Substitutions in a minibinder against an Alicyclobacillus O-acetyl-ADP-ribose deacetylase

The binder covered a surface made mostly of loops, including a glycine-rich stretch and a hydrophobic patch, bordered by a helix bearing basic side chains. This surface belonged to the Macro domain protein O-acetyl-ADP-ribose deacetylase (Regulator of RNase III) from Alicyclobacillus.

Target sequence: MQVQVGHGSITLVQGDITHQDVDAIVNAANKTLLGGGGVDGAIHQAAGPELLAECKRIRKEVLGGAYVETAQPVMTNGYRLKARHVIHVVGPICGIDPHPDRLLAAAYRNCLQLAAEAGLKSVAFPSISTGAFGCDVRWASRIALGTIVDFLRGVDATGADDKEAVERSEPAEKSGLRARDATASHHGPGGIAEVRMVLFTRADYDVYVEALEAVLAEG

The starting binder had 66 residues and met the target with two helices: MKTEEQERNFGIMVKLYFSVQKELFKEVREYQKEGSEEIKKIVDELKKMLDELEEVMMDYENKYDS

Predicted starting complex, target first:
Amino acid sequence: MQVQVGHGSITLVQGDITHQDVDAIVNAANKTLLGGGGVDGAIHQAAGPELLAECKRIRKEVLGGAYVETAQPVMTNGYRLKARHVIHVVGPICGIDPHPDRLLAAAYRNCLQLAAEAGLKSVAFPSISTGAFGCDVRWASRIALGTIVDFLRGVDATGADDKEAVERSEPAEKSGLRARDATASHHGPGGIAEVRMVLFTRADYDVYVEALEAVLAEG
Amino acid sequence: MKTEEQERNFGIMVKLYFSVQKELFKEVREYQKEGSEEIKKIVDELKKMLDELEEVMMDYENKYDS
Repeated sequence: MQVQVGHGSITLVQGDITHQDVDAIVNAANKTLLGGGGVDGAIHQAAGPELLAECKRIRKEVLGGAYVETAQPVMTNGYRLKARHVIHVVGPICGIDPHPDRLLAAAYRNCLQLAAEAGLKSVAFPSISTGAFGCDVRWASRIALGTIVDFLRGVDATGADDKEAVERSEPAEKSGLRARDATASHHGPGGIAEVRMVLFTRADYDVYVEALEAVLAEG
Repeated sequence: MKTEEQERNFGIMVKLYFSVQKELFKEVREYQKEGSEEIKKIVDELKKMLDELEEVMMDYENKYDS
């Protein structure tokens, strides 16, 4: 299923995120960046061992040895993936993290902002936080698609908080890049022409179709 | 700079970390269903264990570069 939204398109795909031929895929990571199960494990396995090595280097050199903060993505090369880059982001853990709706929206927005700053044209997302992190897929799909729709329309460009964040006018480096918290968009969608939502199961795909229809009817 | 034994030990720590995290997520789901104080205590204990493991794991990794 594909729809036009503002400056680009949203595509819903039932499939495997490691097979997507896009500029970047998003990894639903854990804060250690050491890999794991699910989508994270599949991405590391498909990319090869250089992905883990770059993740460790980013933690040491960019994050000062700290773990990744929720909703604050970092970008790596894609190595053996068809995708040229991987954007690693940690979503909220439902039942633990406060304000999981805000954190989930920030995770999607910050990944899209990072991709736009890097000059990317296409990004593929998994369903963030709806696996082991325990968020309800119907709830999460509304937030994900609402955030992506707003991003592609440039709606948040009128936010009040970060209108003065002028030092970020230069293109960002593609590796080791880290997005800041989204308080106001001063970048709009950049050159992003396609955002994919890649759902592994038909059940999740059908939930996202329903959510996309609802989000578009409301706005 | 550090040994194969140190890499194996770190791998064990990582496996333990994810095992505790899996148990935490299981107990969080039970707490959402029941709201029991007993389950909440278990959740709080598992959170504390994860925090401690994170510190140990970060210290161990930083040791590779010192």

All structures and outcomes here were computed predictions, and none came from an experiment. In each round, a script made substitutions in the template, meaning the best binder so far.

1. Tyr17 went to Glu, Leu24 to Phe, Met58 to Gln and Glu61 to Trp. The first three had touched target Thr32, Ile96 and Tyr67 respectively, and Glu61 had formed a salt bridge with target Arg59. The set hurt predicted binding badly and was dropped. No reliable pose emerged, possibly because it gave up a charge pair and made two packing residues more polar.

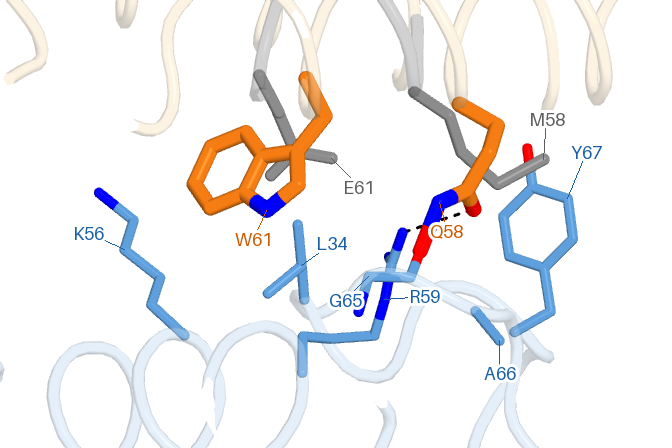
Met58 to Gln and Glu61 to Trp near target Arg59, Ala66 and Tyr67, with old side chains gray, new ones orange and target residues blue. Throughout, dashed lines are the polar contacts of just the one model drawn; some don't hold up in repeat predictions, and the text doesn't count them.

2. Leu24 went to Phe and Phe25 to Leu. Both had rested on target Ile96, and Phe25 also on Ile93, Ala132 and Phe133. The prediction: a better binder, which became the template. Phe24 held target Ile96, while Leu25 kept the rest of the patch. Binder Arg29 gained a hydrogen bond to the target's Ala132 backbone, binder Gln32 reached target Gly95, and binder Lys47 left Ile96. Moving the ring may have let the helix settle more snugly.

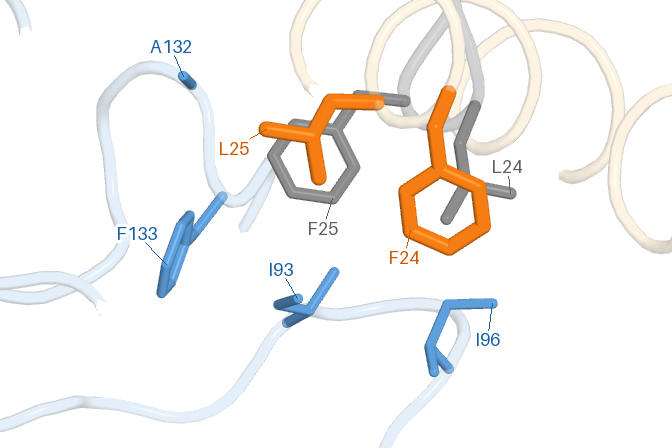
Leu24 to Phe and Phe25 to Leu beside target Ile93, Ile96, Ala132 and Phe133.

3. Phe18 went to Trp, Val28 to Met, Glu54 to Lys and Glu61 to Arg. Phe18 had touched target Asn30 and Gly35, Val28 had covered target Gly95 and Ile96, and the glutamates had paired with target Lys31 and Arg59. Once these were in the sequence, predicted affinity was far lower, and the template stood. The binder could not be placed with confidence. Charge repulsion was a likely contributor, though added bulk could also have mattered.

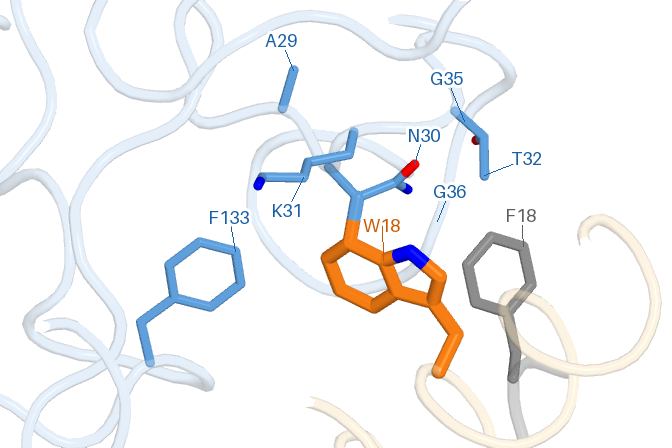
Phe18 to Trp near target Asn30, Gly35, Gly36 and Phe133.

4. Tyr17 went to Ile, Phe24 to Leu, Leu25 to Tyr and Glu61 to Leu. Tyr17 had touched target Thr32, the middle pair the hydrophobic patch, and Glu61 target Arg59. In this binder, the substitutions sharply reduced modelled binding and were discarded. The pose became uncertain, perhaps because a hydroxyl entered the patch while the salt bridge disappeared.

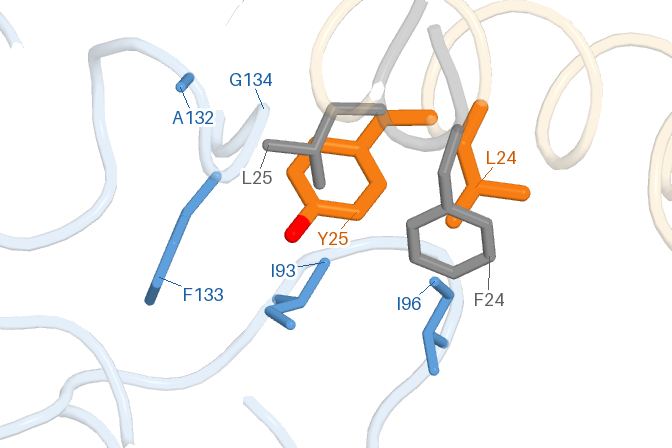
Leu25 to Tyr and Phe24 to Leu beside target Ile93, Ile96 and Phe133.

5. Phe18 went to His and Gln21 to Phe. Phe18 had lain against target Asn30 and Gly35, while Gln21 had only grazed Asn30. This pair helped predicted binding and was carried forward. His18 sat on target Gly35 and Gly36, hydrogen bonding to the Gly35 backbone, and Phe21 met target Asn30, Ile93 and Phe133. Binder Gln32 also bonded to the target's Cys94 backbone. A small polar ring plausibly suited the exposed glycine backbone while Phe21 extended the hydrophobic cluster, but neither was tested alone.

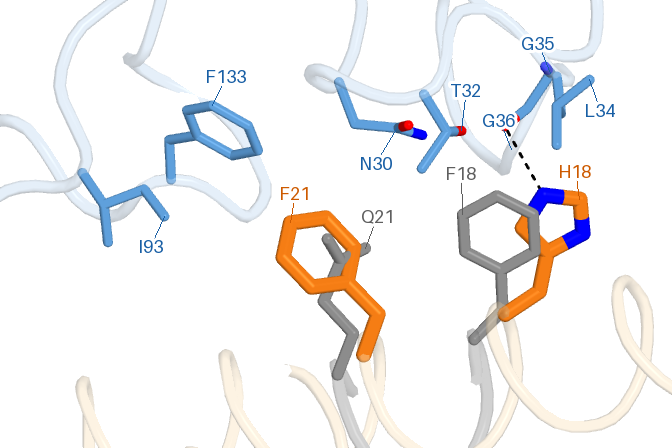
Phe18 to His and Gln21 to Phe with target Asn30, Gly35, Gly36, Ile93 and Phe133.

6. His18 went to Tyr, Leu25 to Val, Arg29 to Phe and Ser66 to Tyr. On the target, His18 had held the glycine loop, Leu25 the hydrophobic patch and Arg29 Gly134, while Ser66 had brushed Lys60. The computed result: a far worse binder, which was not kept. The pose shifted, with Tyr18 on target Gly36, Gly37 and Ala132, and Val25 retaining only target Ile93. Phe29 and Tyr66 found new partners, but these apparently did not compensate for the altered seating.

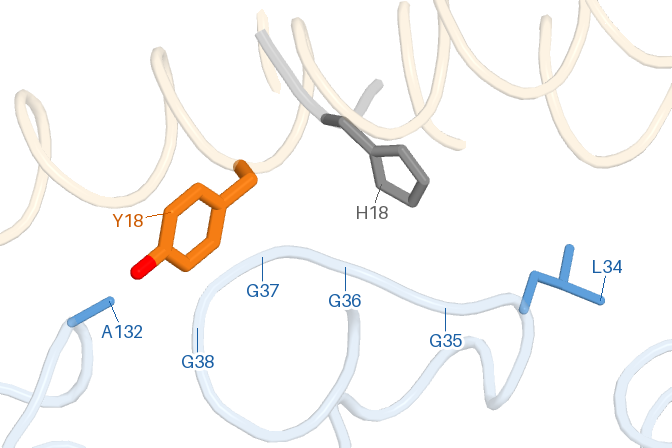
His18 to Tyr near target Gly35, Gly36, Gly37 and Ala132.

7. Val28 went to Ala, Arg29 to Glu, Glu54 to Leu and Met58 to Tyr. Val28 had touched target Gly95 and Ile96, Arg29 target Gly134, Glu54 target Lys31 and Tyr67, and Met58 target Ala66 and Tyr67. With these in place, expected affinity was much lower, so the template stayed. No dependable pose remained. Leucine could not supply Glu54's salt bridge, one of several possible causes.

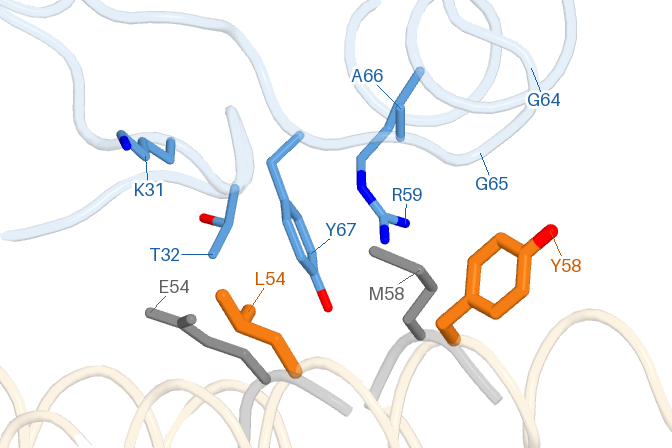
Glu54 to Leu and Met58 to Tyr near target Lys31, Ala66 and Tyr67.

8. His18 went to Tyr and Ser66 to Glu. His18 had bonded to the target's Gly35 backbone, and Ser66 had scarcely reached target Lys60. In this binder, the pair reduced predicted binding and was set aside. Tyr18 bonded to the target's Gly37 backbone instead, Glu66 found no lasting partner, and binder Met58 lost target Ala66. The longer ring may have overshot the spot that histidine fitted.

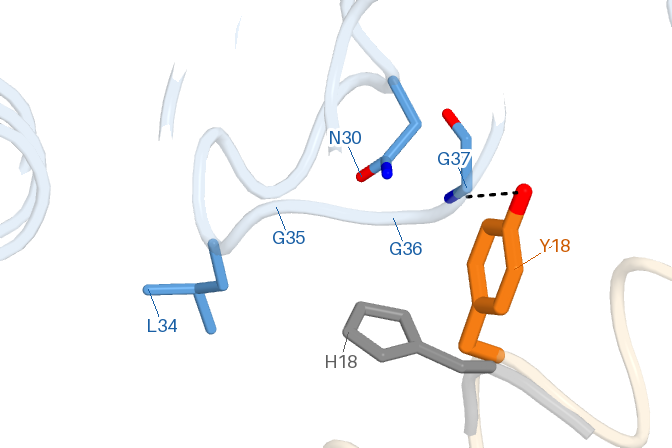
His18 to Tyr beside target Asn30, Gly35, Gly36 and Gly37.

9. Glu54 went to Gln and Glu61 to Arg. They had formed salt bridges with target Lys31 and Arg59, and Glu54 had also engaged target Tyr67 through packing and a backbone hydrogen bond. The change greatly hurt modelled binding and was rejected. The binder had no well-defined placement. Since only these acids changed, charge pairing probably mattered, although their separate shares remained unknown.

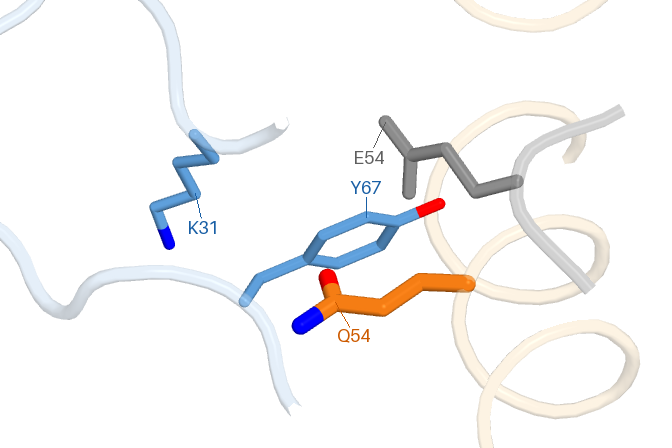
Glu54 to Gln beside target Lys31 and Tyr67.

10. Glu7 went to Pro and Leu25 to Met. Glu7 had made no persistent contact, whereas Leu25 had touched target Ile93, Ala132 and Phe133. The prediction: a much weaker binder, leaving the template unchanged. Met25 missed Ala132, and binder His18, Phe21 and Arg29 lost their packing against target Gly35, Asn30 and Gly134 respectively. Proline may have disturbed the first helix, or methionine may have fitted the patch less well.

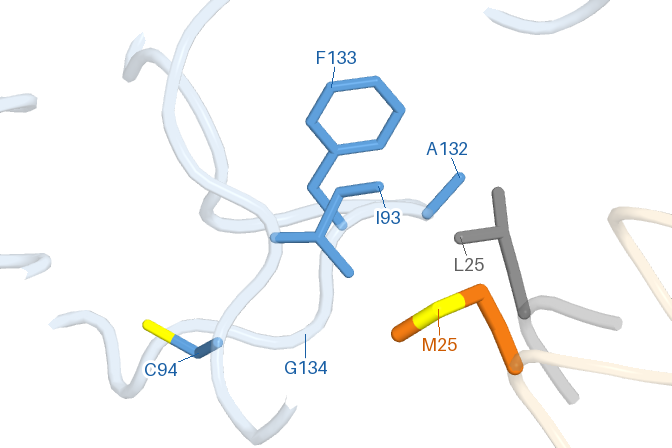
Leu25 to Met near target Ile93, Ala132 and Phe133.

11. Val14 went to Ala, Phe24 to Ile, Leu25 to Val and Gln32 to Val. Val14 had touched target Leu34, the middle pair the hydrophobic patch, and Gln32 target Cys94 and Gly95. Once these were introduced, computed affinity was far lower, and none was retained. No convincing pose was found. All four side chains had shrunk, which probably left the helix face underpacked.

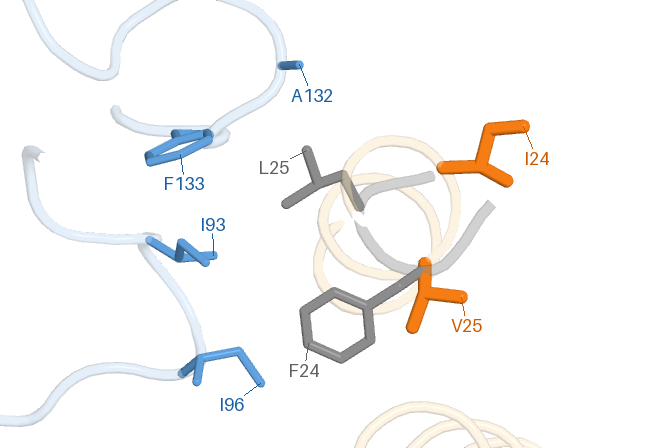
Leu25 to Val and Phe24 to Ile, laid onto the template's pose, near target Ile93, Ile96 and Phe133.

12. Ile12 went to Leu, Glu55 to Gln, Asn62 to Lys and Ser66 to Pro. The first two had lacked stable contacts, while Asn62 and Ser66 had skimmed target Gly65 and Lys60 respectively. In this binder, the set boosted predicted binding and entered the template. Pro66 made a backbone hydrogen bond with target Lys56, and binder Asp65 gained a salt bridge to target Lys60, although binder Gln32 lost its bond to target Cys94. Proline may have steadied the tail. The other new residues made no lasting contacts, leaving any contribution from them unexplained.

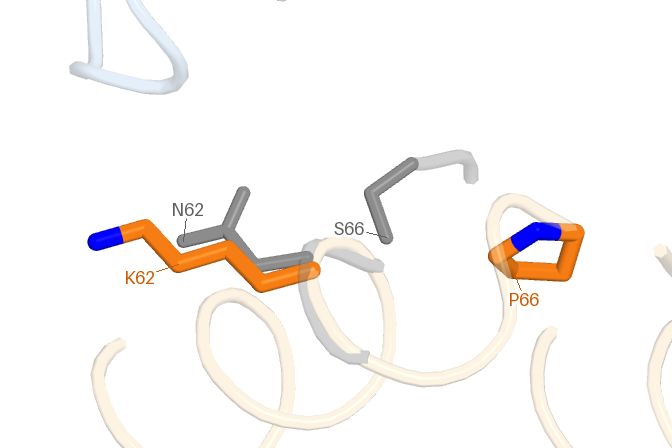
Ser66 to Pro and Asn62 to Lys, with the old binder laid onto the new pose and no target residue close enough to draw.

13. Phe10 went to Asp and Phe21 to Tyr. Phe10 had leaned on target Leu34, and Phe21 on target Asn30, Ile93 and Phe133. The pair severely hurt expected binding and was dropped. The pose was unresolved, and either a charge beside Leu34 or a hydroxyl in the hydrophobic cluster could have been responsible.

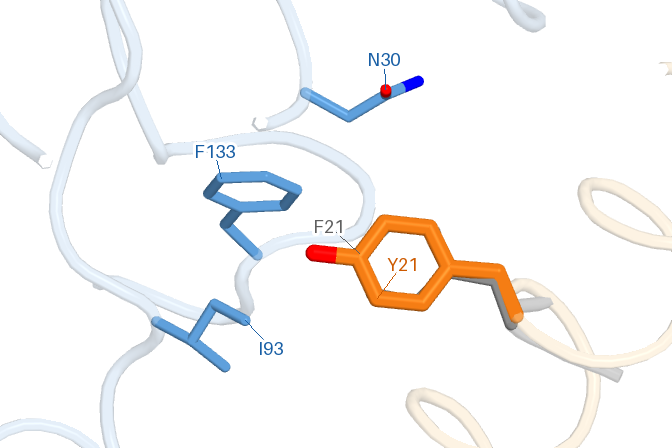
Phe21 to Tyr beside target Asn30, Ile93 and Phe133.

14. His18 went to Asp and Val28 to Ile. His18 had engaged target Gly35 and Gly36, and Val28 target Gly95 and Ile96. The modelled result: a far worse binder, so the template held. Ile28 kept valine's partners, but Asp18 only grazed Gly36. Losing hold of the glycine loop seemed the likelier cause, despite new hydrogen bonds from binder Gln32 and Pro66 to target Cys94 and Lys60.

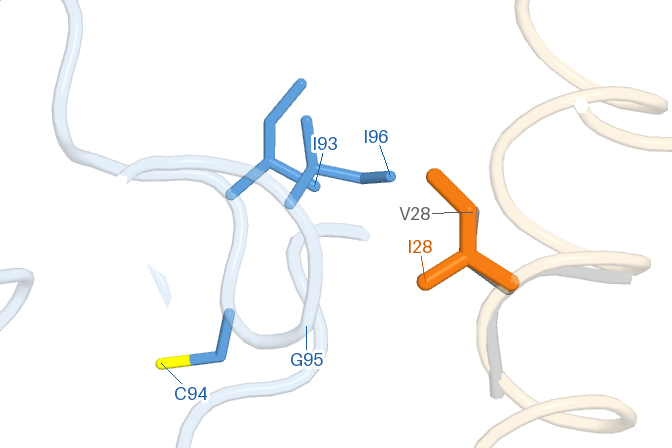
Val28 to Ile near target Gly95 and Ile96.

15. Tyr17 went to Glu and Leu25 to Trp. Tyr17 had covered target Thr32, and Leu25 target Ile93, Ala132 and Phe133. With both in the sequence, predicted affinity was far lower, and neither was kept. No trustworthy pose emerged. Tryptophan may have crowded the patch, and glutamate may have been a poor replacement for the ring on Thr32.

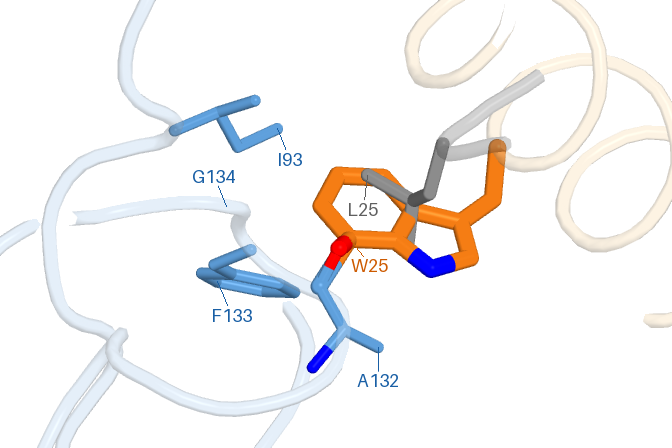
Leu25 to Trp beside target Ile93, Ala132, Phe133 and Gly134.

The best design came from round 12 and was predicted to bind far better than the start, with a confidently modelled interface. It carried Ile12 to Leu, Phe18 to His, Gln21 to Phe, Leu24 to Phe, Phe25 to Leu, Glu55 to Gln, Asn62 to Lys and Ser66 to Pro.

Final sequence: MKTEEQERNFGLMVKLYHSVFKEFLKEVREYQKEGSEEIKKIVDELKKMLDELEQVMMDYEKKYDP

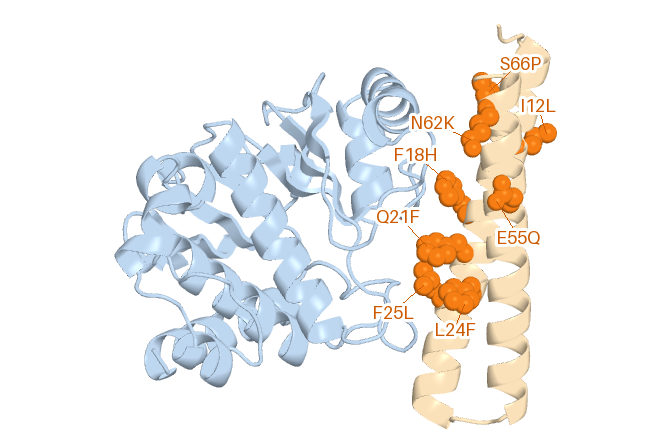
The whole final complex, with the target pale blue, the binder pale orange and side chains that differ from the start as orange spheres.

The predictions favored a hydrophobic face on the binder's first helix: Phe21, Phe24, a medium-sized Leu25 and Val28 over target Ile93, Ile96 and Phe133, with binder Phe10 and Val14 on target Leu34 and binder Tyr17 on target Thr32. They also favored a compact hydrogen-bonding ring, His18, at the target's Gly35 backbone, and binder Arg29 and Gln32 along the patch's rim. On the second helix and tail, they favored acidic Glu54, Glu61 and Asp65 opposite target Lys31, Arg59 and Lys60, along with binder Met58 on target Tyr67 and a terminal proline.

The predictions disfavored sets that removed the acids at binder positions 54 and 61, shrank the hydrophobic face or made it polar, replaced His18 or Leu25, or put proline in the first helix. Because every round combined substitutions, these preferences were firmer for groups of residues than for any single position.